Interviewer: The target is the HPr domain of DhaM, the phosphoryl donor subunit of PEP-dependent dihydroxyacetone kinase from Pantoea ananatis.

Target sequence: ARSVTVTIRNHHGLHVRPASRLVAALAGMNADLVLEKQGQCVKPDSLNQIALLQVRCHDAVTLSASGPDAERALAAFESLAAEDFGEH

Starting antibody Fv, numbered sequentially along each chain: VH: QVQLQESGPGLVKPSETLSLTCTVSGFSIDDYDWHWVRQAPGKGLEWLGVIEFEGYKNYNTPFTSRLTISVDTSKNQFSLKLSSVTAADTAVYYCAREKRHRFDHWGQGTLVTVSS VL: EIVLTQSPDFQSVTPKEKVTITCRASQSVLILLHWYQQKPDQSPKLLIKHATKLESGIPSRFSGSGSGTDFTLTINSLEAEDAATYYCQQSKSLPWTFGQGTKLEIK

The two are predicted to dock like this:
């Protein structure tokens, strides 16, 4: 498994909009995905799952991926985070 | 059209406080994160700090005890105060707008000289 | 703190030549690496964002490549107006940092 860690700079964290964009960006990929903050892990396949992490501004989050689409999933996550999940 | 403009005294005496204002036009200051960057004569760029929308601030380590960045939303301005200045603080000071992790607009810069 | 080391510090170049400037990060910055151009007595200007994306209004002779720790800015046919100092900057973690700069001069 490979992983990428980013720091969230969205002022309200991974709230509904950025979380929805993350779910959409990762949807349909042939990969086993785990999103983690400070040891707590979820599958990033729904808003409710991402909400369990309570990601706030300046939190570090890690996406881990394995399977055929792992590199594509990690690249999508990295690119989306670099654009603050489409906010401001 | 000019969208960021630094202003303030160009000469400051040692041990006093350097005070600068960046006036923002064309954008609401509440919509972005705002940074100060400086450049000593003949030297490279040095990041000083940021003020974010909700008031979060972060200052580069050497400046944490001397630097204050603040916002006046009614005037659409943000400012820098650097206390206890020395000749090493002589530099051109830039304000900059952050958009998605990079500086897409810069002020013209203002030279501040620290001298007796 | 992430240190960015540029190479070379200085280069004397001939118009129409290809110029390559490198930036090495002390730890991974993913794609959160940006390039700025600064002409004498002017403010820096954003050229390349997120390692490879050309900023609007920047000539296509500029390009960027790399990810992680090793990044390159390329000018594919240098023009006289490209004489400037170039800086890389990382936004992966605070404090944000700049490379020391690469000065290009025309022979």
């Amino acid at each position: 498994a490979r992983s990428v860690t980013v720091t969230i700079r969205n002022h309200h964290g991974l709230h509904v909009r950025p979380a929805s964009r993350l779910v959409a960006a990762l949807a349909g990929m042939n990969a086993d995905l785990v999103l983690e903050k400070q040891g707590q892990c979820v599958k990033p396949d729904s808003l409710n799952q991402i909400a369990l992490l309570q990601v706030r501004c300046h939190d570090a989050v890690t996406l881990s991926a394995s399977g055929p689409d792992a590199e594509r999933a990690l690249a999508a996550f990295e690119s989306l985070a670099a654009e603050d999940f489409g906010e401001h | 059209q000019v969208q960021l403009q630094e202003s303030g005294p160009g000469l400051v005496k040692p041990s006093e406080t350097l005070s600068l204002t960046c006036t923002v036009s064309g954008f609401s200051i509440d919509d972005y994160d705002w940074h100060w960057v400086r450049q000593a004569p003949g030297k490279g760029l040095e990041w000083l700090g940021v003020i974010e929308f909700e008031g979060y601030k972060n200052y580069n380590t050497p400046f944490t005890s001397r630097l204050t960045i603040s916002v006046d939303t009614s005037k659409n301005q943000f400012s820098l105060k650097l206390s206890s200045v020395t000749a090493a603080d002589t530099a051109v000071y830039y304000c900059a707008r952050e958009k998605r992790h990079r500086f897409d607009h810069w002020g013209q810069g203002t030279l501040v000289t620290v001298s007796s | 703190e992430i240190v960015l080391t540029q190479s070379p510090d200085f280069q004397s170049v001939t118009p129409k030549e290809k110029v390559t400037i490198t930036c090495r990060a002390s730890q991974s910055v993913l794609i959160l690496l940006h390039w700025y151009q600064q002409k004498p007595d002017q403010s820096p200007k954003l050229l390349i964002k997120h390692a490879t994306k050309l900023e609007s209004g920047i000539p296509s002779r500029f390009s960027g490549s790399g990810s992680g720790t090793d990044f390159t800015l390329t000018i594919n046919s240098l023009e006289a107006e490209d004489a400037a100092t170039y800086y890389c900057q990382q936004s992966k973690s605070l404090p944000w940092t700049f490379g020391q700069g690469t000065k290009l001069e025309i022979k």

Designer: All structures and outcomes here are computed, not measured by experiment.

Interviewer: The first round combines VH F53E, VL K92Q and VL W96F. The old residues respectively lie against target H11, graze target T5 and rest on target R9. Is the set expected to enhance or reduce affinity?

Designer: It is expected to enhance it, and this variant becomes the parent sequence. VH E53 still meets target H11, VL Q92 grazes target T5 and T7, and VL F96 only brushes target R9. VH R100 also gains contact with target H88. Glutamate may suit the neighboring histidine, but no single substitution can take the credit.

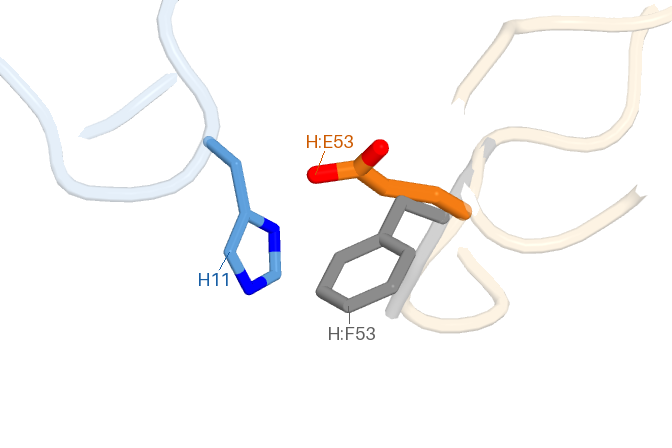
VH F53E beside target H11, with the old side chain gray, the new one orange and target residues blue. These views use one predicted model apiece and draw its polar contacts as dashes; the text follows the consensus of the predictions, so the two can differ.

Interviewer: Next come VH Y32Q, VH R100K and VL L32M. VH Y32 grazes target H88, and VL L32 contacts target A82. VH R100 salt-bridges target E83, touches G86 and H88, and hydrogen-bonds to the G86 and E87 backbone. Do they help or hurt?

Designer: Neither, by prediction, so the parent sequence stays. Lysine keeps the salt bridge but loses the backbone bonds, while the other two positions keep their contacts. A new hydrogen bond from VL Q92 to the target T5 backbone may compensate.

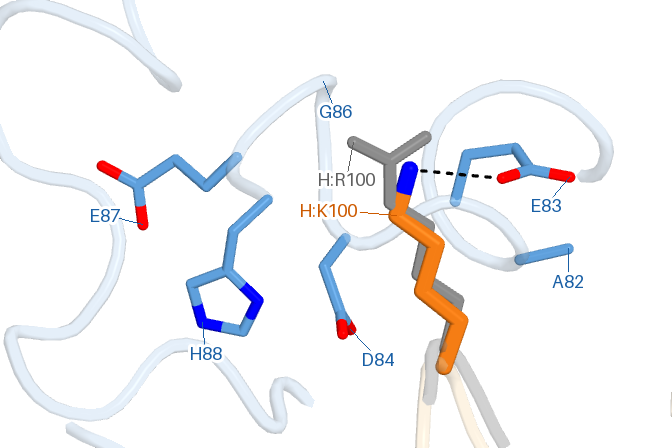
VH R100K with target E83, G86, E87 and H88.

Interviewer: VH R100H alone replaces that arginine beside target E83 and the target's tail. How does it stack up against the parent sequence?

Designer: Roughly level in predicted binding, and it is not kept. Histidine hydrogen-bonds to target E83 and the E87 backbone, and lies against E83 and D84. These polar contacts may stand in for the salt bridge.

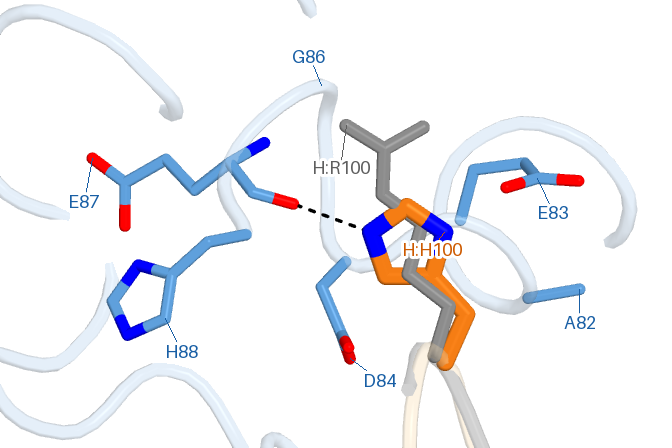
VH R100H with target E83, D84 and E87.

Interviewer: Now take VH K99N, R100S and H101N together. Flanking that arginine, VH K99 grazes target H88, while VH H101 rests on target R9 and hydrogen-bonds to D84. Is binding increased, decreased or unchanged?

Designer: Predicted binding is decreased, so the parent sequence stays. VH S100 bonds to the target H88 backbone but cannot salt-bridge E83. VH N101 bonds to target R9 and the A82 backbone, giving up D84. Losing the links to these acids may be the cost, though the effects are entangled.

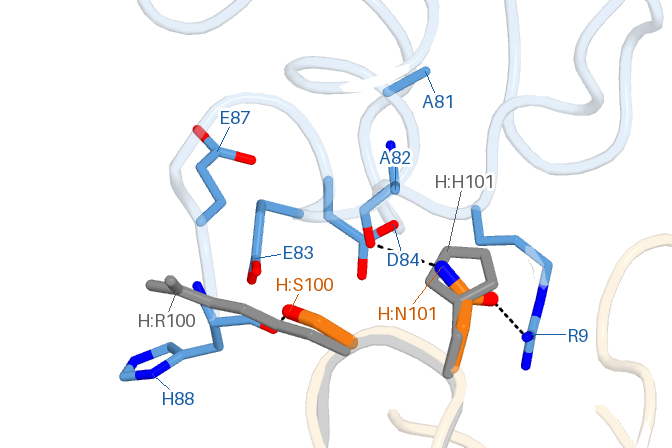
VH R100S and H101N with target R9, A82, E83, D84 and H88.

Interviewer: VL I31, in CDR-L1, sits against target A82. Does VL I31Y leave affinity intact?

Designer: No, predicted affinity drops sharply, and the substitution is discarded. The complex cannot be modelled reliably, so there are no contacts to interpret. The ring may be too bulky to fit against the target helix.

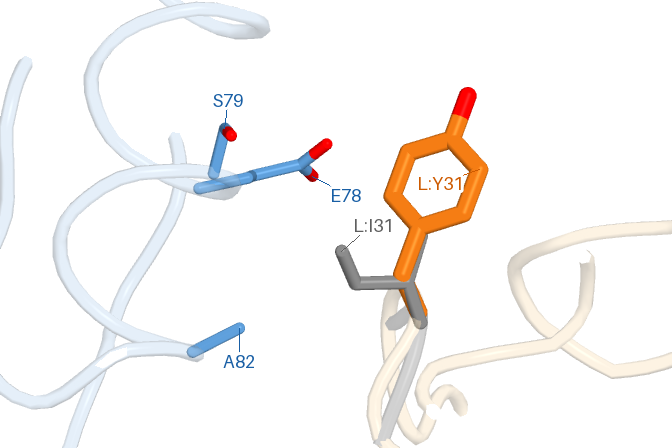
VL I31Y with target E78, S79 and A82.

Interviewer: VH H101Q changes only the CDR-H3 histidine that touches target R9 and bonds to D84. Does the binder attach better than before?

Designer: Yes, it is predicted to attach far better, and this becomes the parent sequence. Glutamine keeps both interactions and adds a hydrogen bond to the target A81 backbone. The VL I31 backbone also gains one to target E78. The flexible amide probably reaches the helix without letting go of target D84.

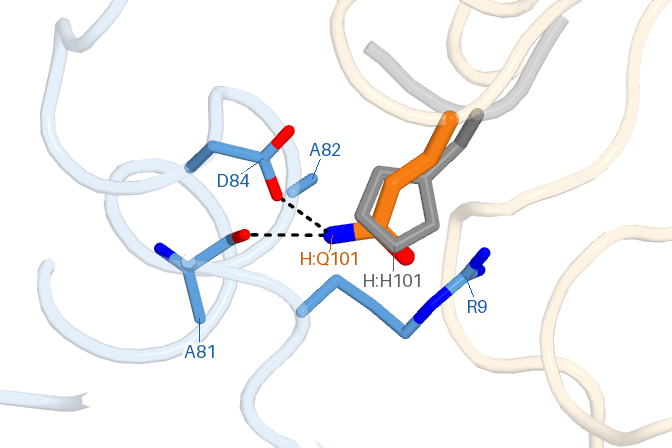
VH H101Q with target R9, A81 and D84.

Interviewer: VL L94, in CDR-L3, hardly reaches target H58. Is VL L94Y expected to enhance or reduce affinity?

Designer: It is expected to enhance it, and it joins the parent sequence. Tyrosine hydrogen-bonds to target R9. Its length and hydroxyl probably give an underused position a useful polar partner.

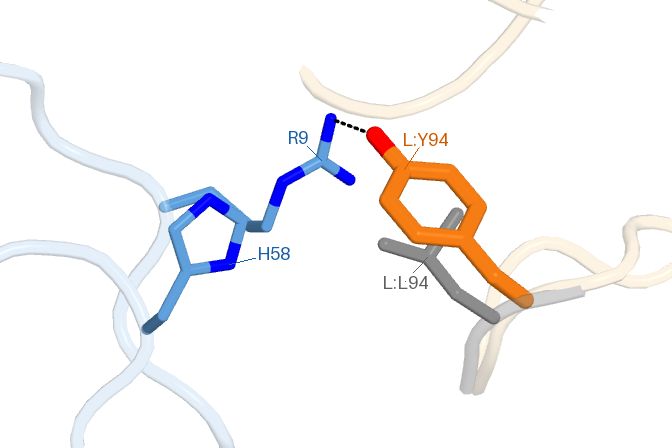
VL L94Y with target R9 and H58.

Interviewer: VH Q101 lies against target R9 and bonds to D84 and the A81 backbone. Does VH Q101R help or hurt?

Designer: Neither, in the prediction, so glutamine stays. Arginine salt-bridges target D84 and bonds to the T7 and A81 backbone, but puts positive charge beside target R9. That repulsion may cancel the gains.

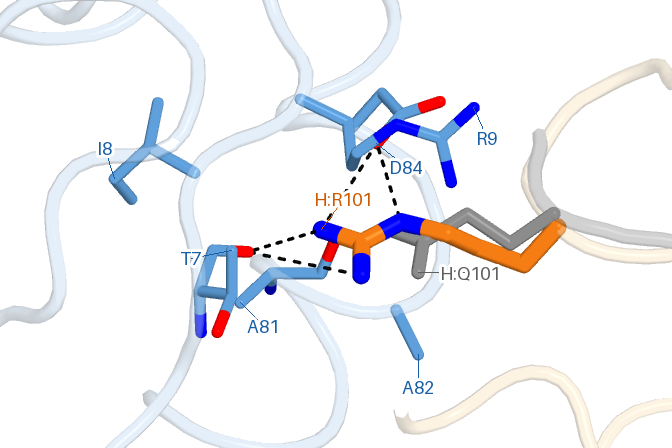
VH Q101R with target T7, R9, A81 and D84.

Interviewer: VL H50, in CDR-L2, nestles against target A82 and E83, hydrogen-bonding to the former's backbone and the latter's side chain. How does VL H50Y compare with the parent sequence?

Designer: Far behind in predicted binding, so histidine stays. No dependable arrangement of the complex emerges. Plausibly, the longer tyrosine cannot reproduce histidine's hydrogen bonds in the same space.

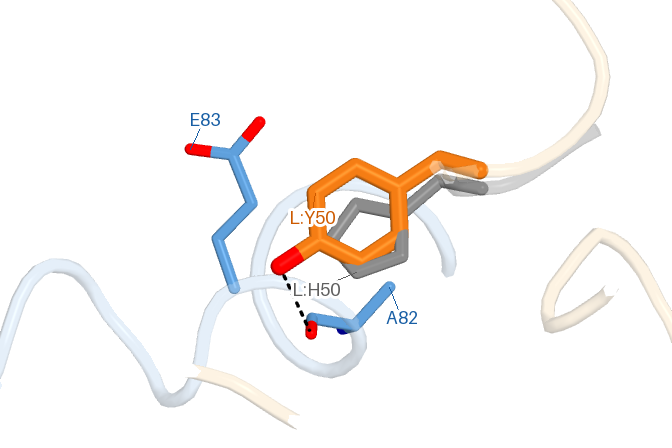
VL H50Y with target A82 and E83.

Interviewer: VL I31 now touches target E78, S79 and A82, and its backbone bonds to E78. How would you classify the effect of VL I31K on binding?

Designer: As a predicted decrease, so isoleucine stays. The backbone bond survives, but the side-chain packing disappears, and lysine forms no salt bridge with target E78. Together with the tyrosine result, this suggests that a compact hydrophobic side chain fits here.

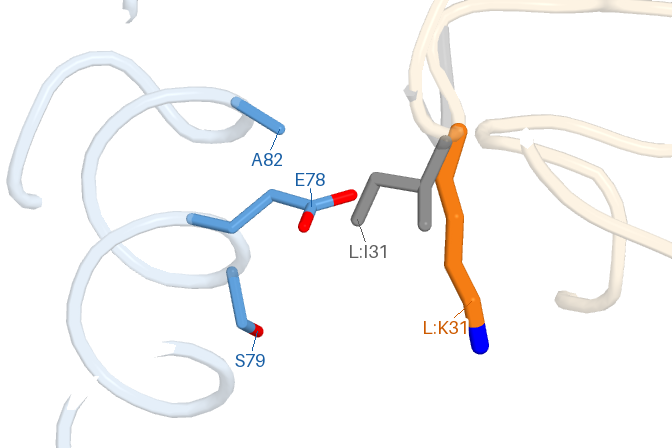
VL I31K with target E78, S79 and A82.

Interviewer: VH R100 currently salt-bridges target E83 and bonds to the backbone of G86, E87 and H88. Does VH R100S, on its own, leave affinity intact?

Designer: No, computed affinity drops, and arginine is retained. Serine merely touches target E83, and VH R102 loses its own salt bridge to that residue. Since lysine and histidine are tolerated in earlier rounds, the position seems to need enough reach for a polar bond to target E83.

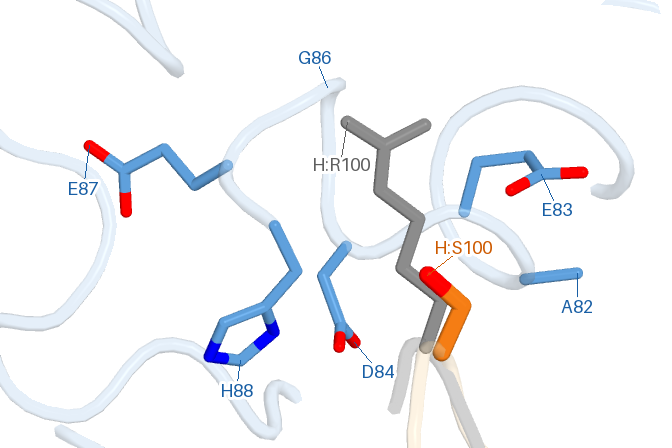
VH R100S with target E83, G86, E87 and H88.

Interviewer: VH D31, in CDR-H1, only brushes target H88. After VH D31H, does the binder attach better?

Designer: No, it is predicted to attach about as before, and the parent sequence stays. Histidine finds no lasting contact with the target, so this peripheral position probably contributes little either way.

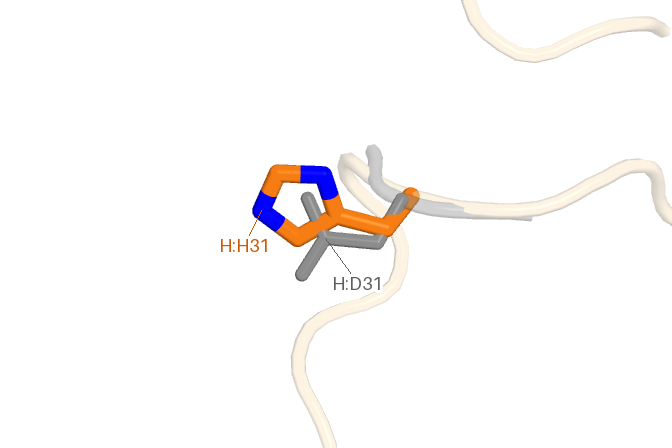
VH D31H, with no target residue close enough to be drawn.

Interviewer: VH E98, in CDR-H3, salt-bridges target R9. Is VH E98N expected to raise or lower affinity?

Designer: It is expected to lower it greatly, so glutamate stays. Asparagine makes no stable target contact, and VH D33 and VH E52 also lose their salt bridges to target R9. These acids appear to work as a cluster, with VH E98 holding the arginine in place for the others.

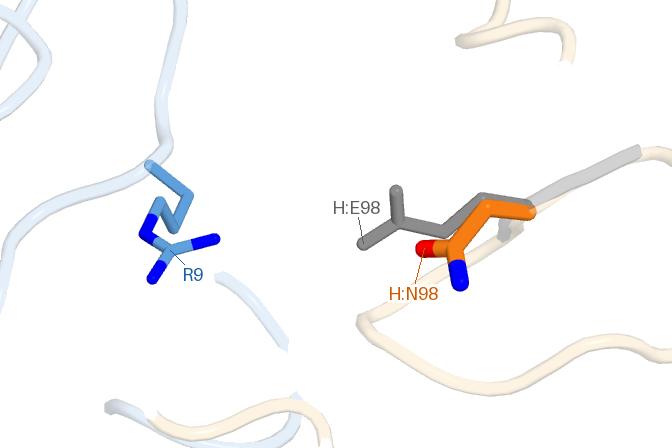
VH E98N with target R9.

Interviewer: VL Y94G removes the side chain that hydrogen-bonds to target R9. Does it help or hurt?

Designer: It hurts predicted binding, and tyrosine is kept. Glycine has no persistent contact with the target, which supports the idea that tyrosine's advantage over leucine comes from reaching target R9.

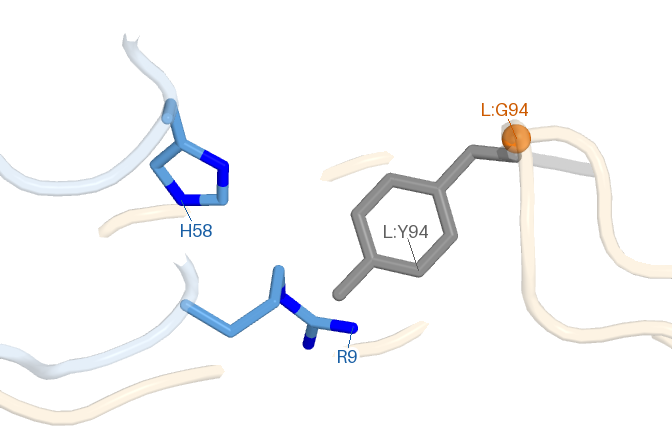
VL Y94G with target R9 and H58.

Interviewer: VH E98Y puts an aromatic ring in place of the glutamate paired with target R9. How does it stack up against the parent sequence?

Designer: Far behind in modelled binding, so it is dropped. Tyrosine only skims target R9. The salt bridges from VH D33 and VH E52 vanish again, and VH Q101 no longer rests on that arginine. Small and large neutral replacements fare alike, which points to the negative charge as what matters.

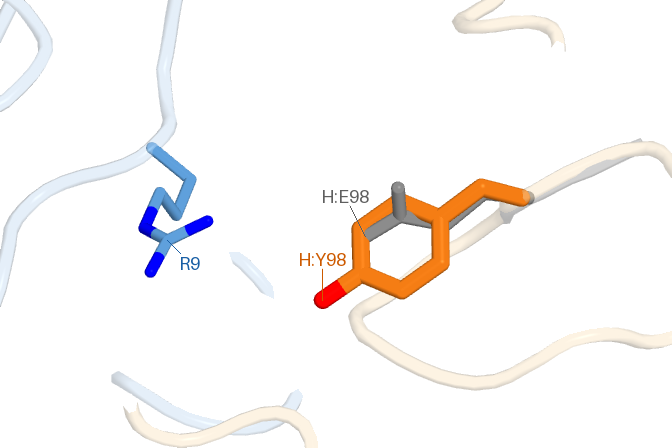
VH E98Y with target R9.

Interviewer: Which design comes out best overall?

Designer: The one carrying VH F53E and H101Q with VL K92Q, L94Y and W96F. It is predicted to bind far better than the starting antibody, and its interface is modelled with confidence.

Final sequence: VH: QVQLQESGPGLVKPSETLSLTCTVSGFSIDDYDWHWVRQAPGKGLEWLGVIEEEGYKNYNTPFTSRLTISVDTSKNQFSLKLSSVTAADTAVYYCAREKRQRFDHWGQGTLVTVSS VL: EIVLTQSPDFQSVTPKEKVTITCRASQSVLILLHWYQQKPDQSPKLLIKHATKLESGIPSRFSGSGSGTDFTLTINSLEAEDAATYYCQQSQSYPFTFGQGTKLEIK

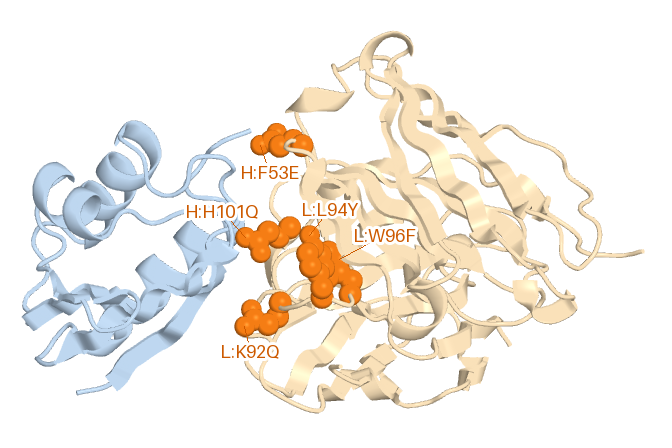
The whole final complex, with the target pale blue, the binder pale orange and the side chains that differ from the start as orange spheres.

Interviewer: What does this target want from a binder?

Designer: The predictions favor an acidic cluster around target R9, formed by VH D33, E52 and E98, supported by a hydrogen-bonding tyrosine at VL 94. At VH 101 they favor glutamine, which links target D84 and the A81 backbone; arginine brings no further gain.

Target E83 is best met by a polar side chain with reach at VH 100, such as arginine, lysine or histidine. VH R102 and VL K53 also salt-bridge it, though neither is varied here. Along the target helix from E78 to E83, the predictions favor compact, hydrophobic isoleucine at VL 31 and hydrogen-bonding histidine at VL 50.

They argue against neutralizing VH E98, shrinking VH 100 to serine or VL 94 to glycine, placing lysine at VL 31, and putting tyrosine at VL 31 or VL 50.